An exposed β-strand bordered by prolines and arginines poses a mixed chemical problem: a binder must satisfy backbone hydrogen bonds, cover nonpolar surface and accommodate positive charge within one site. The target here is an FG-GAP repeat protein from Thermoleophilia, and its partner is a 65-residue minibinder. Every structure and effect described comes from computational prediction, not measurement.

Target sequence: MRSLILATLALAALTPAAEAQPPLCAPEVIESTLIGAGHLTQDDLDADMGVNLVRCGDLTGDGATDVAFTLASGGTAGDTHFGVIQAGADGAGEVVLYKEGYKVGLARHDAKSFDVLQPHYGKRDPNCCPSSFRQTRFTWTGTTFKAGKAKTLKRAPSRFYRA

Starting binder: RDPGKIYLGEVWVTLDGETYEIPYKIFNGVVTILIDKKYSDELADRLAEEVKKILDFAFEYKVVR

This is the structural model for those sequences.
Amino acid sequence: MRSLILATLALAALTPAAEAQPPLCAPEVIESTLIGAGHLTQDDLDADMGVNLVRCGDLTGDGATDVAFTLASGGTAGDTHFGVIQAGADGAGEVVLYKEGYKVGLARHDAKSFDVLQPHYGKRDPNCCPSSFRQTRFTWTGTTFKAGKAKTLKRAPSRFYRA
Amino acid sequence: RDPGKIYLGEVWVTLDGETYEIPYKIFNGVVTILIDKKYSDELADRLAEEVKKILDFAFEYKVVR
């Protein structure tokens, strides 16, 4: 029987404390992660494209804080991209979803799903004023998010476009 | 980066087995945490503390009821 209780306690005392994970939900960290993954460039940032909406929490059921985000276009198209960065074991982010959209809104649904909202224009609708919206649910599959069938809403719930 | 940009966010906080959706804004490095008046003062303080831990990147925090 090994009686190394003292040595074990000393080694535990010398191990680095668990550091706070990199703040994946910080806009700069989201953007640098997307640049590193090849989804975003510095030229895009210079043209005022960049992170807009942030949804910060466990989206994958692993207990770590993940982030769902949108990218603003810098223009009248509103937010034109959305995605999810999953926190890894070391706190580094992995892009597990990246998709194009138009005037994208984001909201939580449950522990492993979120909803994307986009305007749906009738033929005569002005750009400001769509007659309906499409809500698409994205559900965690274990490796990425999969889109469900869209549902039509008459109005945009405000939670999709605001804090 | 646009220095006048407002970022809109939401943090999902779990306390005592309940999940709370806490909206926030970021403007010029300041995080403003928006906590619904329906929550008690004690719960609001706990929620704000958890949000600050998750958003541990801000220059300054404000809590708005």

Target residues are labelled as such, and all others belong to the binder. In the starting model, the binder's first strand pairs with target V54 and C56 through the backbones of L8, E10 and W12. Each candidate is made from the baseline, the best design up to that point, and compared with it.

Binding with V11W+Y24D is predicted to worsen sharply. V11, on the first strand, only grazes target C56, while Y24, on the second, lightly contacts target C25, V54 and A163. The candidate cannot be placed reliably. Added bulk or a charge near these nonpolar residues could be responsible.

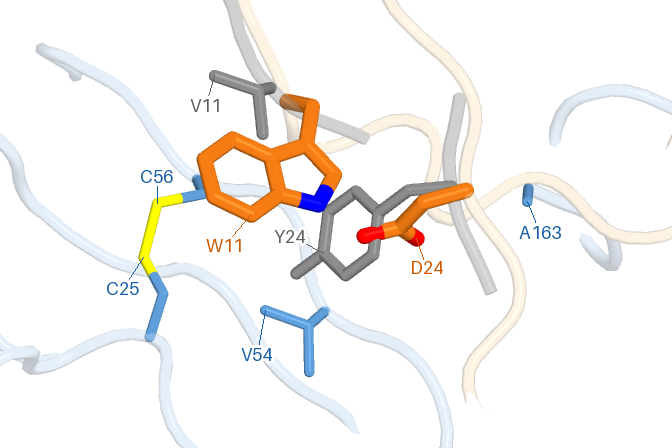
V11W+Y24D is overlaid on the baseline pose near target C25, V54, C56 and A163, with old side chains gray, new ones orange and target residues blue. Throughout, dashed lines are the polar contacts of just the one model drawn; the discussion ignores those that don't recur across predictions.

For T19K+I54L, predicted affinity declines from the baseline. T19, on the second strand, rests against target R108, and the helix residue I54 brushes target C56 and T65. Lysine may be repelled by the arginine, but the new pose is uncertain and neither swap is isolated.

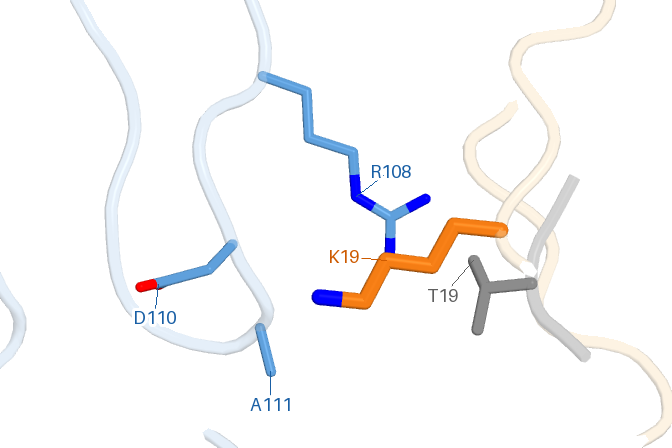
T19K is shown with target R108, D110 and A111.

K5V+W12Y in the binder is expected to lower affinity greatly. The loop residue K5 hydrogen-bonds to the backbone of target V51, and W12 lies against target R55, G57, L59 and R108. Valine lacks lysine's amine and tyrosine offers a smaller ring, so both contacts may suffer, although no dependable pose shows this.

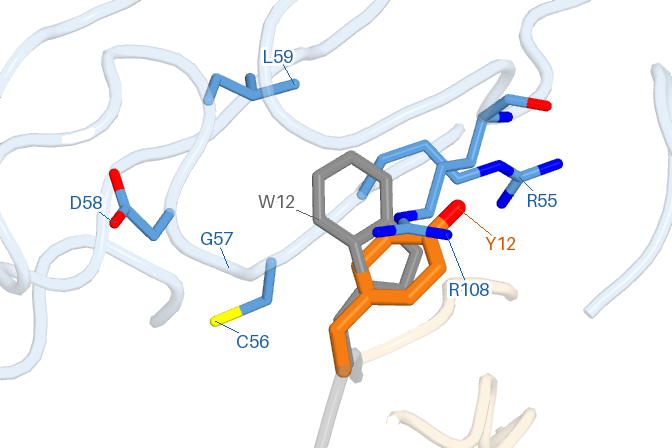
W12Y is overlaid on the baseline pose among target R55, G57, L59 and R108.

Modelled binding with Y7M+W12E worsens severely. The swaps remove two aromatic rings from the first strand, one covering target P27 and the other spanning target L59 and R108. The model finds no convincing arrangement, suggesting that a carboxylate near the arginines cannot make up for the combined loss of packing.

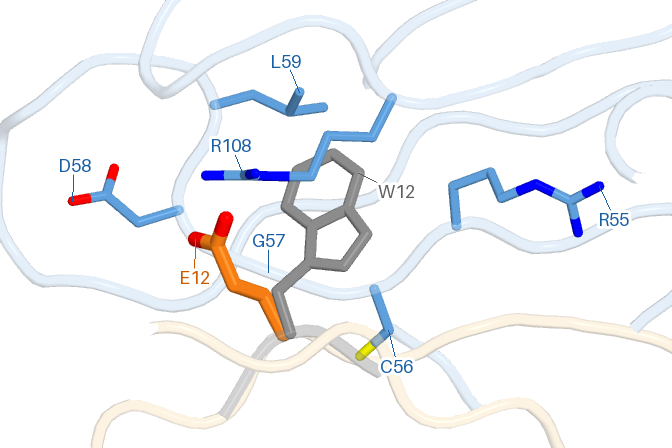
W12E is superimposed on the baseline pose beside target R55, L59 and R108.

For E21Q, predicted affinity shows no real departure from the baseline. E21, on the second strand, packs against target R108 and forms a salt bridge with it. Neutral glutamine keeps no persistent contact, while V11 settles onto target C56. The salt bridge appears dispensable here, or its loss is offset.

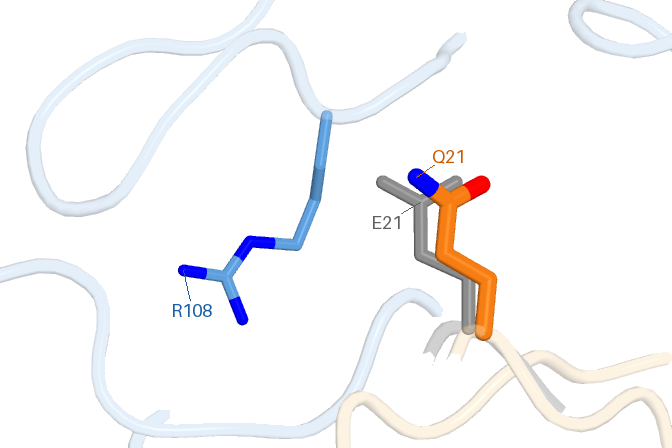
E21Q is shown beside target R108.

W12Q+Y24I is expected to weaken affinity substantially. A flexible amide replaces the indole that covers target R55, L59 and R108, and isoleucine replaces a ring that just reaches target V54. No reliable pose results. Lost indole packing is a plausible cause, though Y24I may contribute.

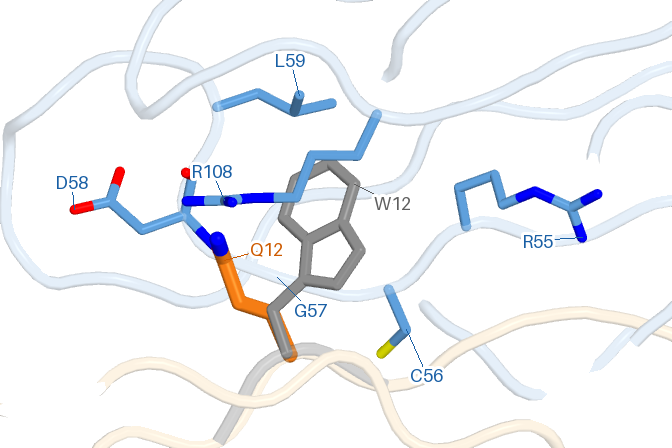
W12Q is laid onto the baseline pose near target R55, C56, L59 and R108.

Binding with E10W is predicted to worsen. Tryptophan preserves the backbone pairing with target V54 and C56 and the packing against target R55. It also reaches target A163 and hydrogen-bonds to the backbone of target R162. These added contacts do not explain the decline, but the bulky ring may be awkward to accommodate.

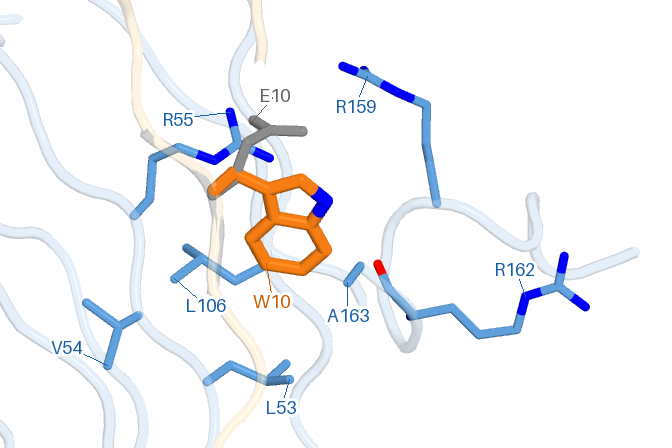
E10W is shown with target V54, R55, R162 and A163.

For R1M, predicted affinity improves greatly over the baseline. The N-terminal arginine has no stable partner, whereas methionine packs against target P27 and hydrogen-bonds through its backbone to target E28. F57 also gains contact with target P27. A flexible nonpolar side chain probably suits the proline ring and helps secure the terminus. R1M is carried forward.

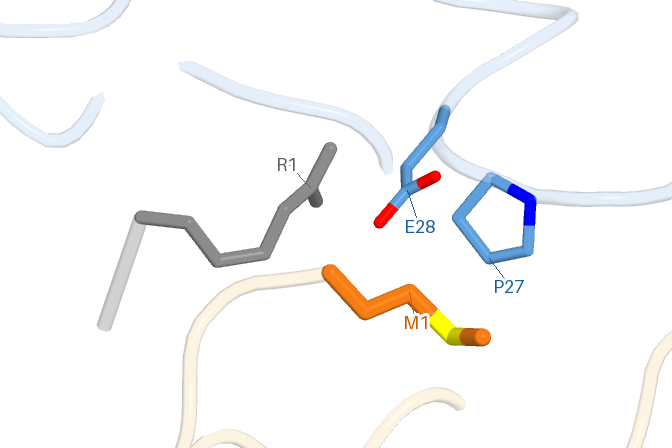
R1M is shown near target P27 and E28, with the old binder laid onto the new pose.

M1R+T19L is expected to lower affinity steeply. The restored arginine leaves target P27 and E28 and merely skims target G50 and V51, while F57 loses its contact with that proline. L19 packs against target R108 much as threonine does. Given the effect of R1M alone, the reversal is the likelier cause.

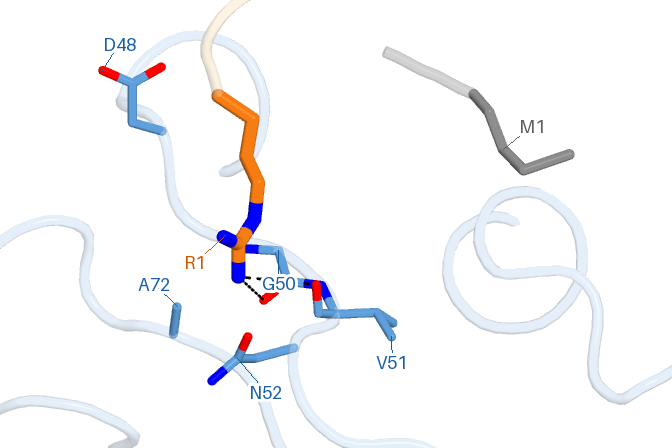
M1R is shown near target G50 and V51, with the old binder laid onto the new pose.

Computed binding with L34F holds. Neither leucine nor phenylalanine at this third-strand position makes a lasting target contact, so the larger ring apparently has nothing to add. The baseline keeps L34.

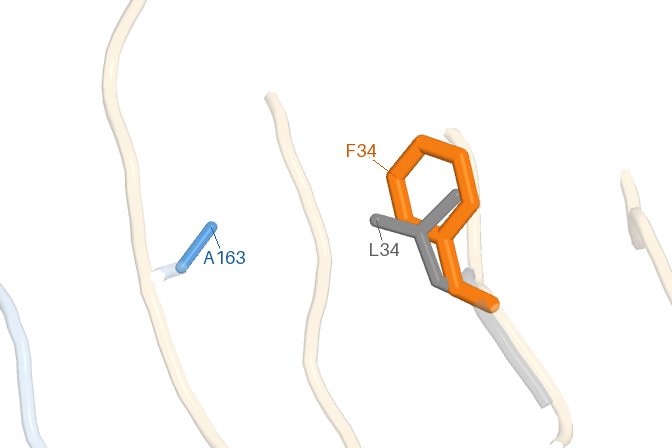
L34F is shown with target A163.

For W12Y alone, predicted affinity falls below the baseline. Tyrosine retains the backbone pairing with target C56 and adds a hydrogen bond to the backbone of target R108, but no longer packs against target L59. T19 and E21 also lose their packing against target R108. The broader indole seems both to fill this site better and to support neighbouring contacts.

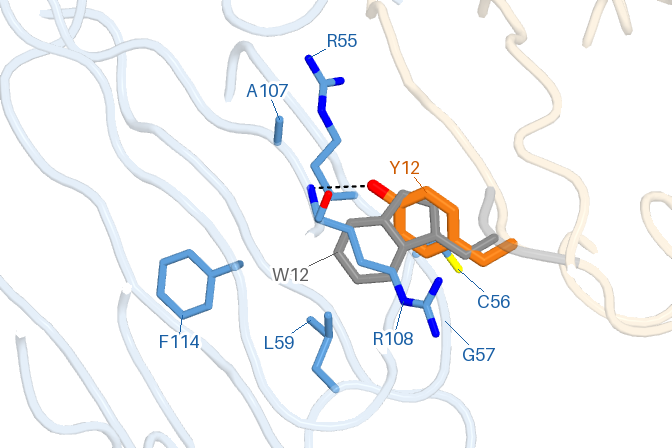
W12Y is shown among target R55, C56, L59 and R108.

V11A+K53R is expected to raise affinity for the target. Position 11 still only grazes target C56, and R53 in the helix makes a marginal contact with target G63 that lysine lacks. Larger changes occur elsewhere: W12 trades target G57 for target A68 and L106, M1 reaches target A26, and K5 and L8 lose their hydrogen bonds to target V51 and V54. The binder may shift to seat the indole better, though neither swap can be credited alone. Both enter the baseline.

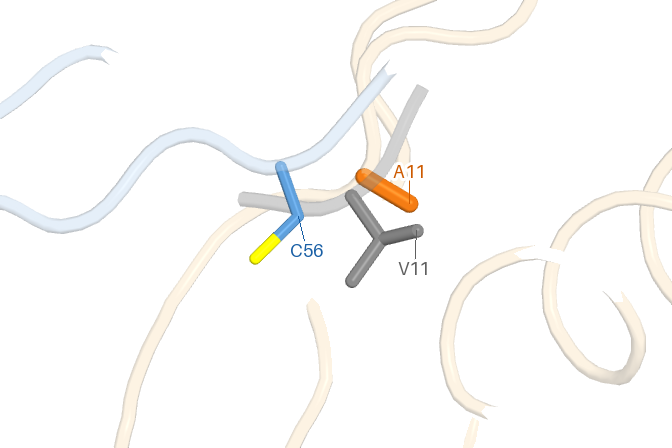
V11A is shown beside target C56.

Binding with F57W+A58D is predicted to improve. In the baseline, the loop residue F57 packs only against target P23, whereas tryptophan covers target P23, C25 and A26. The I54 backbone also gains a hydrogen bond to target T65. Position 58 has no consistent partner before or after. Wider aromatic coverage is a reasonable explanation, but an indirect role for aspartate remains possible. Both swaps are retained.

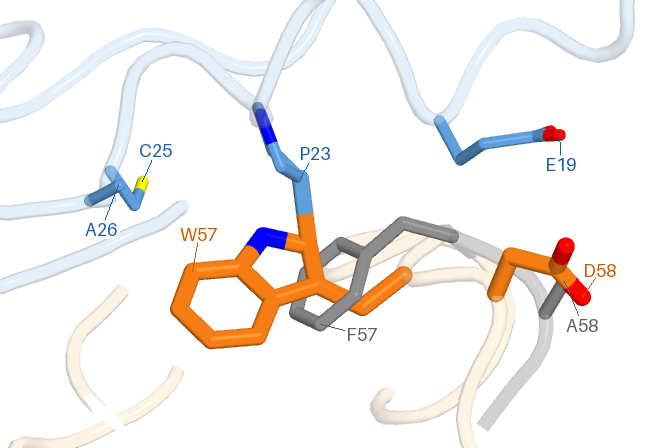
F57W+A58D is shown with target E19, P23, C25 and A26.

For D45E, predicted affinity stays level with the baseline. The swap keeps the charge at a helix position where neither residue engages the target. I54 loses its packing against target G57 at no evident cost, and the baseline stands.

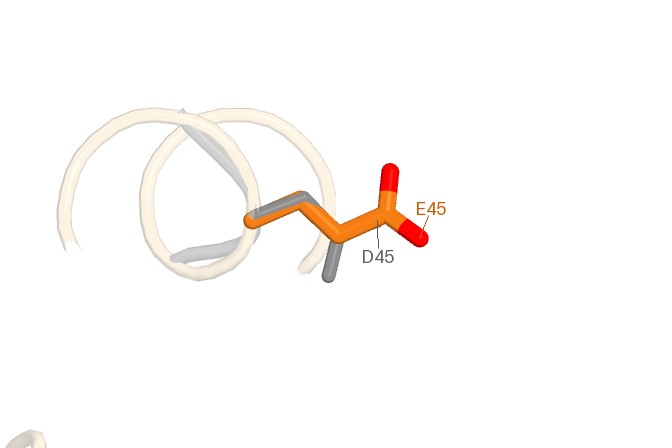
D45E is shown with no target residue close enough to draw.

G9L+W57Y is expected to leave affinity essentially intact. On the first strand, leucine packs against target V54, which glycine hardly reaches, and Y7 and L8 gain contacts along target V51, N52 and L53. Tyrosine still covers target P23 and A26 but gives up target C25. Gains and losses may cancel, and neither swap is kept.

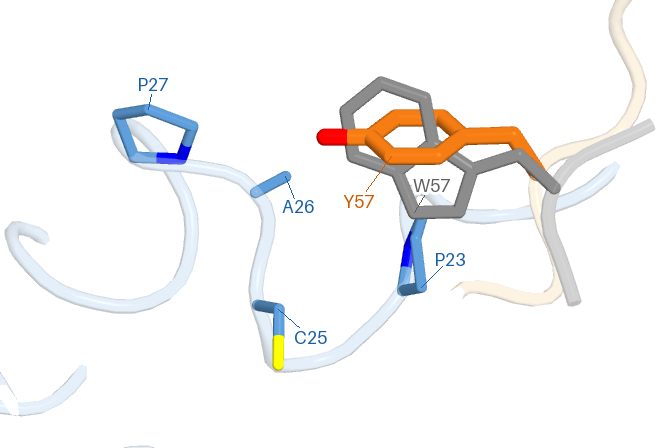
W57Y is shown with target P23, C25, A26 and P27.

Modelled binding with E10I holds. In this baseline, E10 forms salt bridges with target R55 and R162. Isoleucine packs against both arginines instead and preserves the backbone bonds to target V54 and C56. Strand pairing thus seems to matter more here than charge. E10 stays.

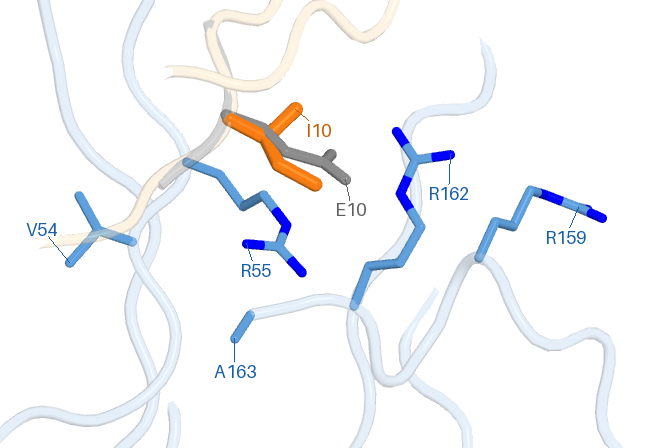
E10I is shown with target V54, R55, R159 and R162.

For G9D+W12I, predicted affinity drops far below the baseline. W12 by now contacts target R55, L59, A68, L106, A107, R108 and F114, a pocket that isoleucine is probably too small to fill. Aspartate also introduces a charge beside target V54. With no trustworthy pose, the contacts cannot apportion the loss.

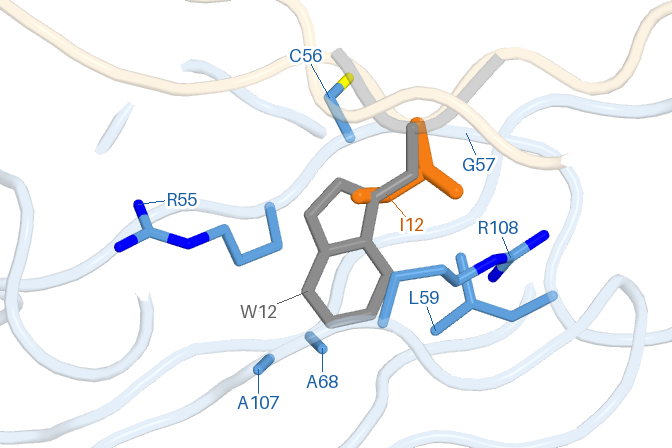
W12I is overlaid on the baseline pose among target R55, L59, A68, A107 and R108.

The best design overall carries R1M+V11A+K53R+F57W+A58D. Its interface is modelled with confidence, and it is predicted to bind far better than the starting binder.

Final binder: MDPGKIYLGEAWVTLDGETYEIPYKIFNGVVTILIDKKYSDELADRLAEEVKRILDWDFEYKVVR

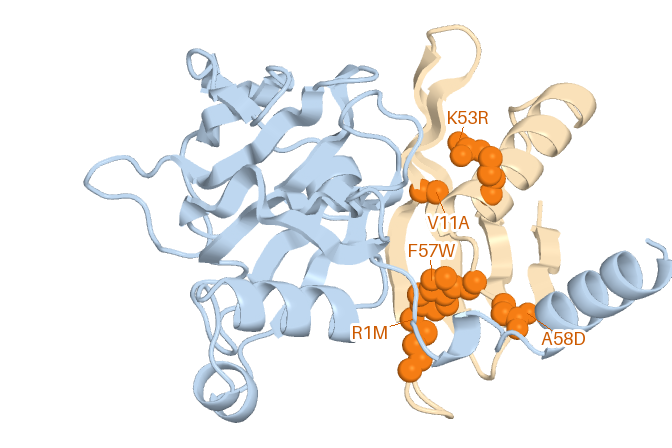
The final complex is shown with the target pale blue, the binder pale orange and side chains that differ from the start as orange spheres.

The predictions favor a binder that pairs the backbone of positions 10 and 12 with target V54 and C56 and sets W12 into the pocket around target L59, L106 and R108. They also favor nonpolar cover for the stretch from target P23 to P27, supplied by methionine at position 1 and an aromatic residue at 57. T19 and E21 flank target R108, and I54 and L55 cover target C56. Individual salt bridges appear less important, since glutamine at 21 and isoleucine at 10 are each tolerated.

The changes to avoid on this evidence are arginine at position 1, tryptophan at 10 and replacement of W12, which accompanies weaker predicted binding in every candidate that includes it. V11W+Y24D and T19K+I54L are also disfavored, although only as pairs.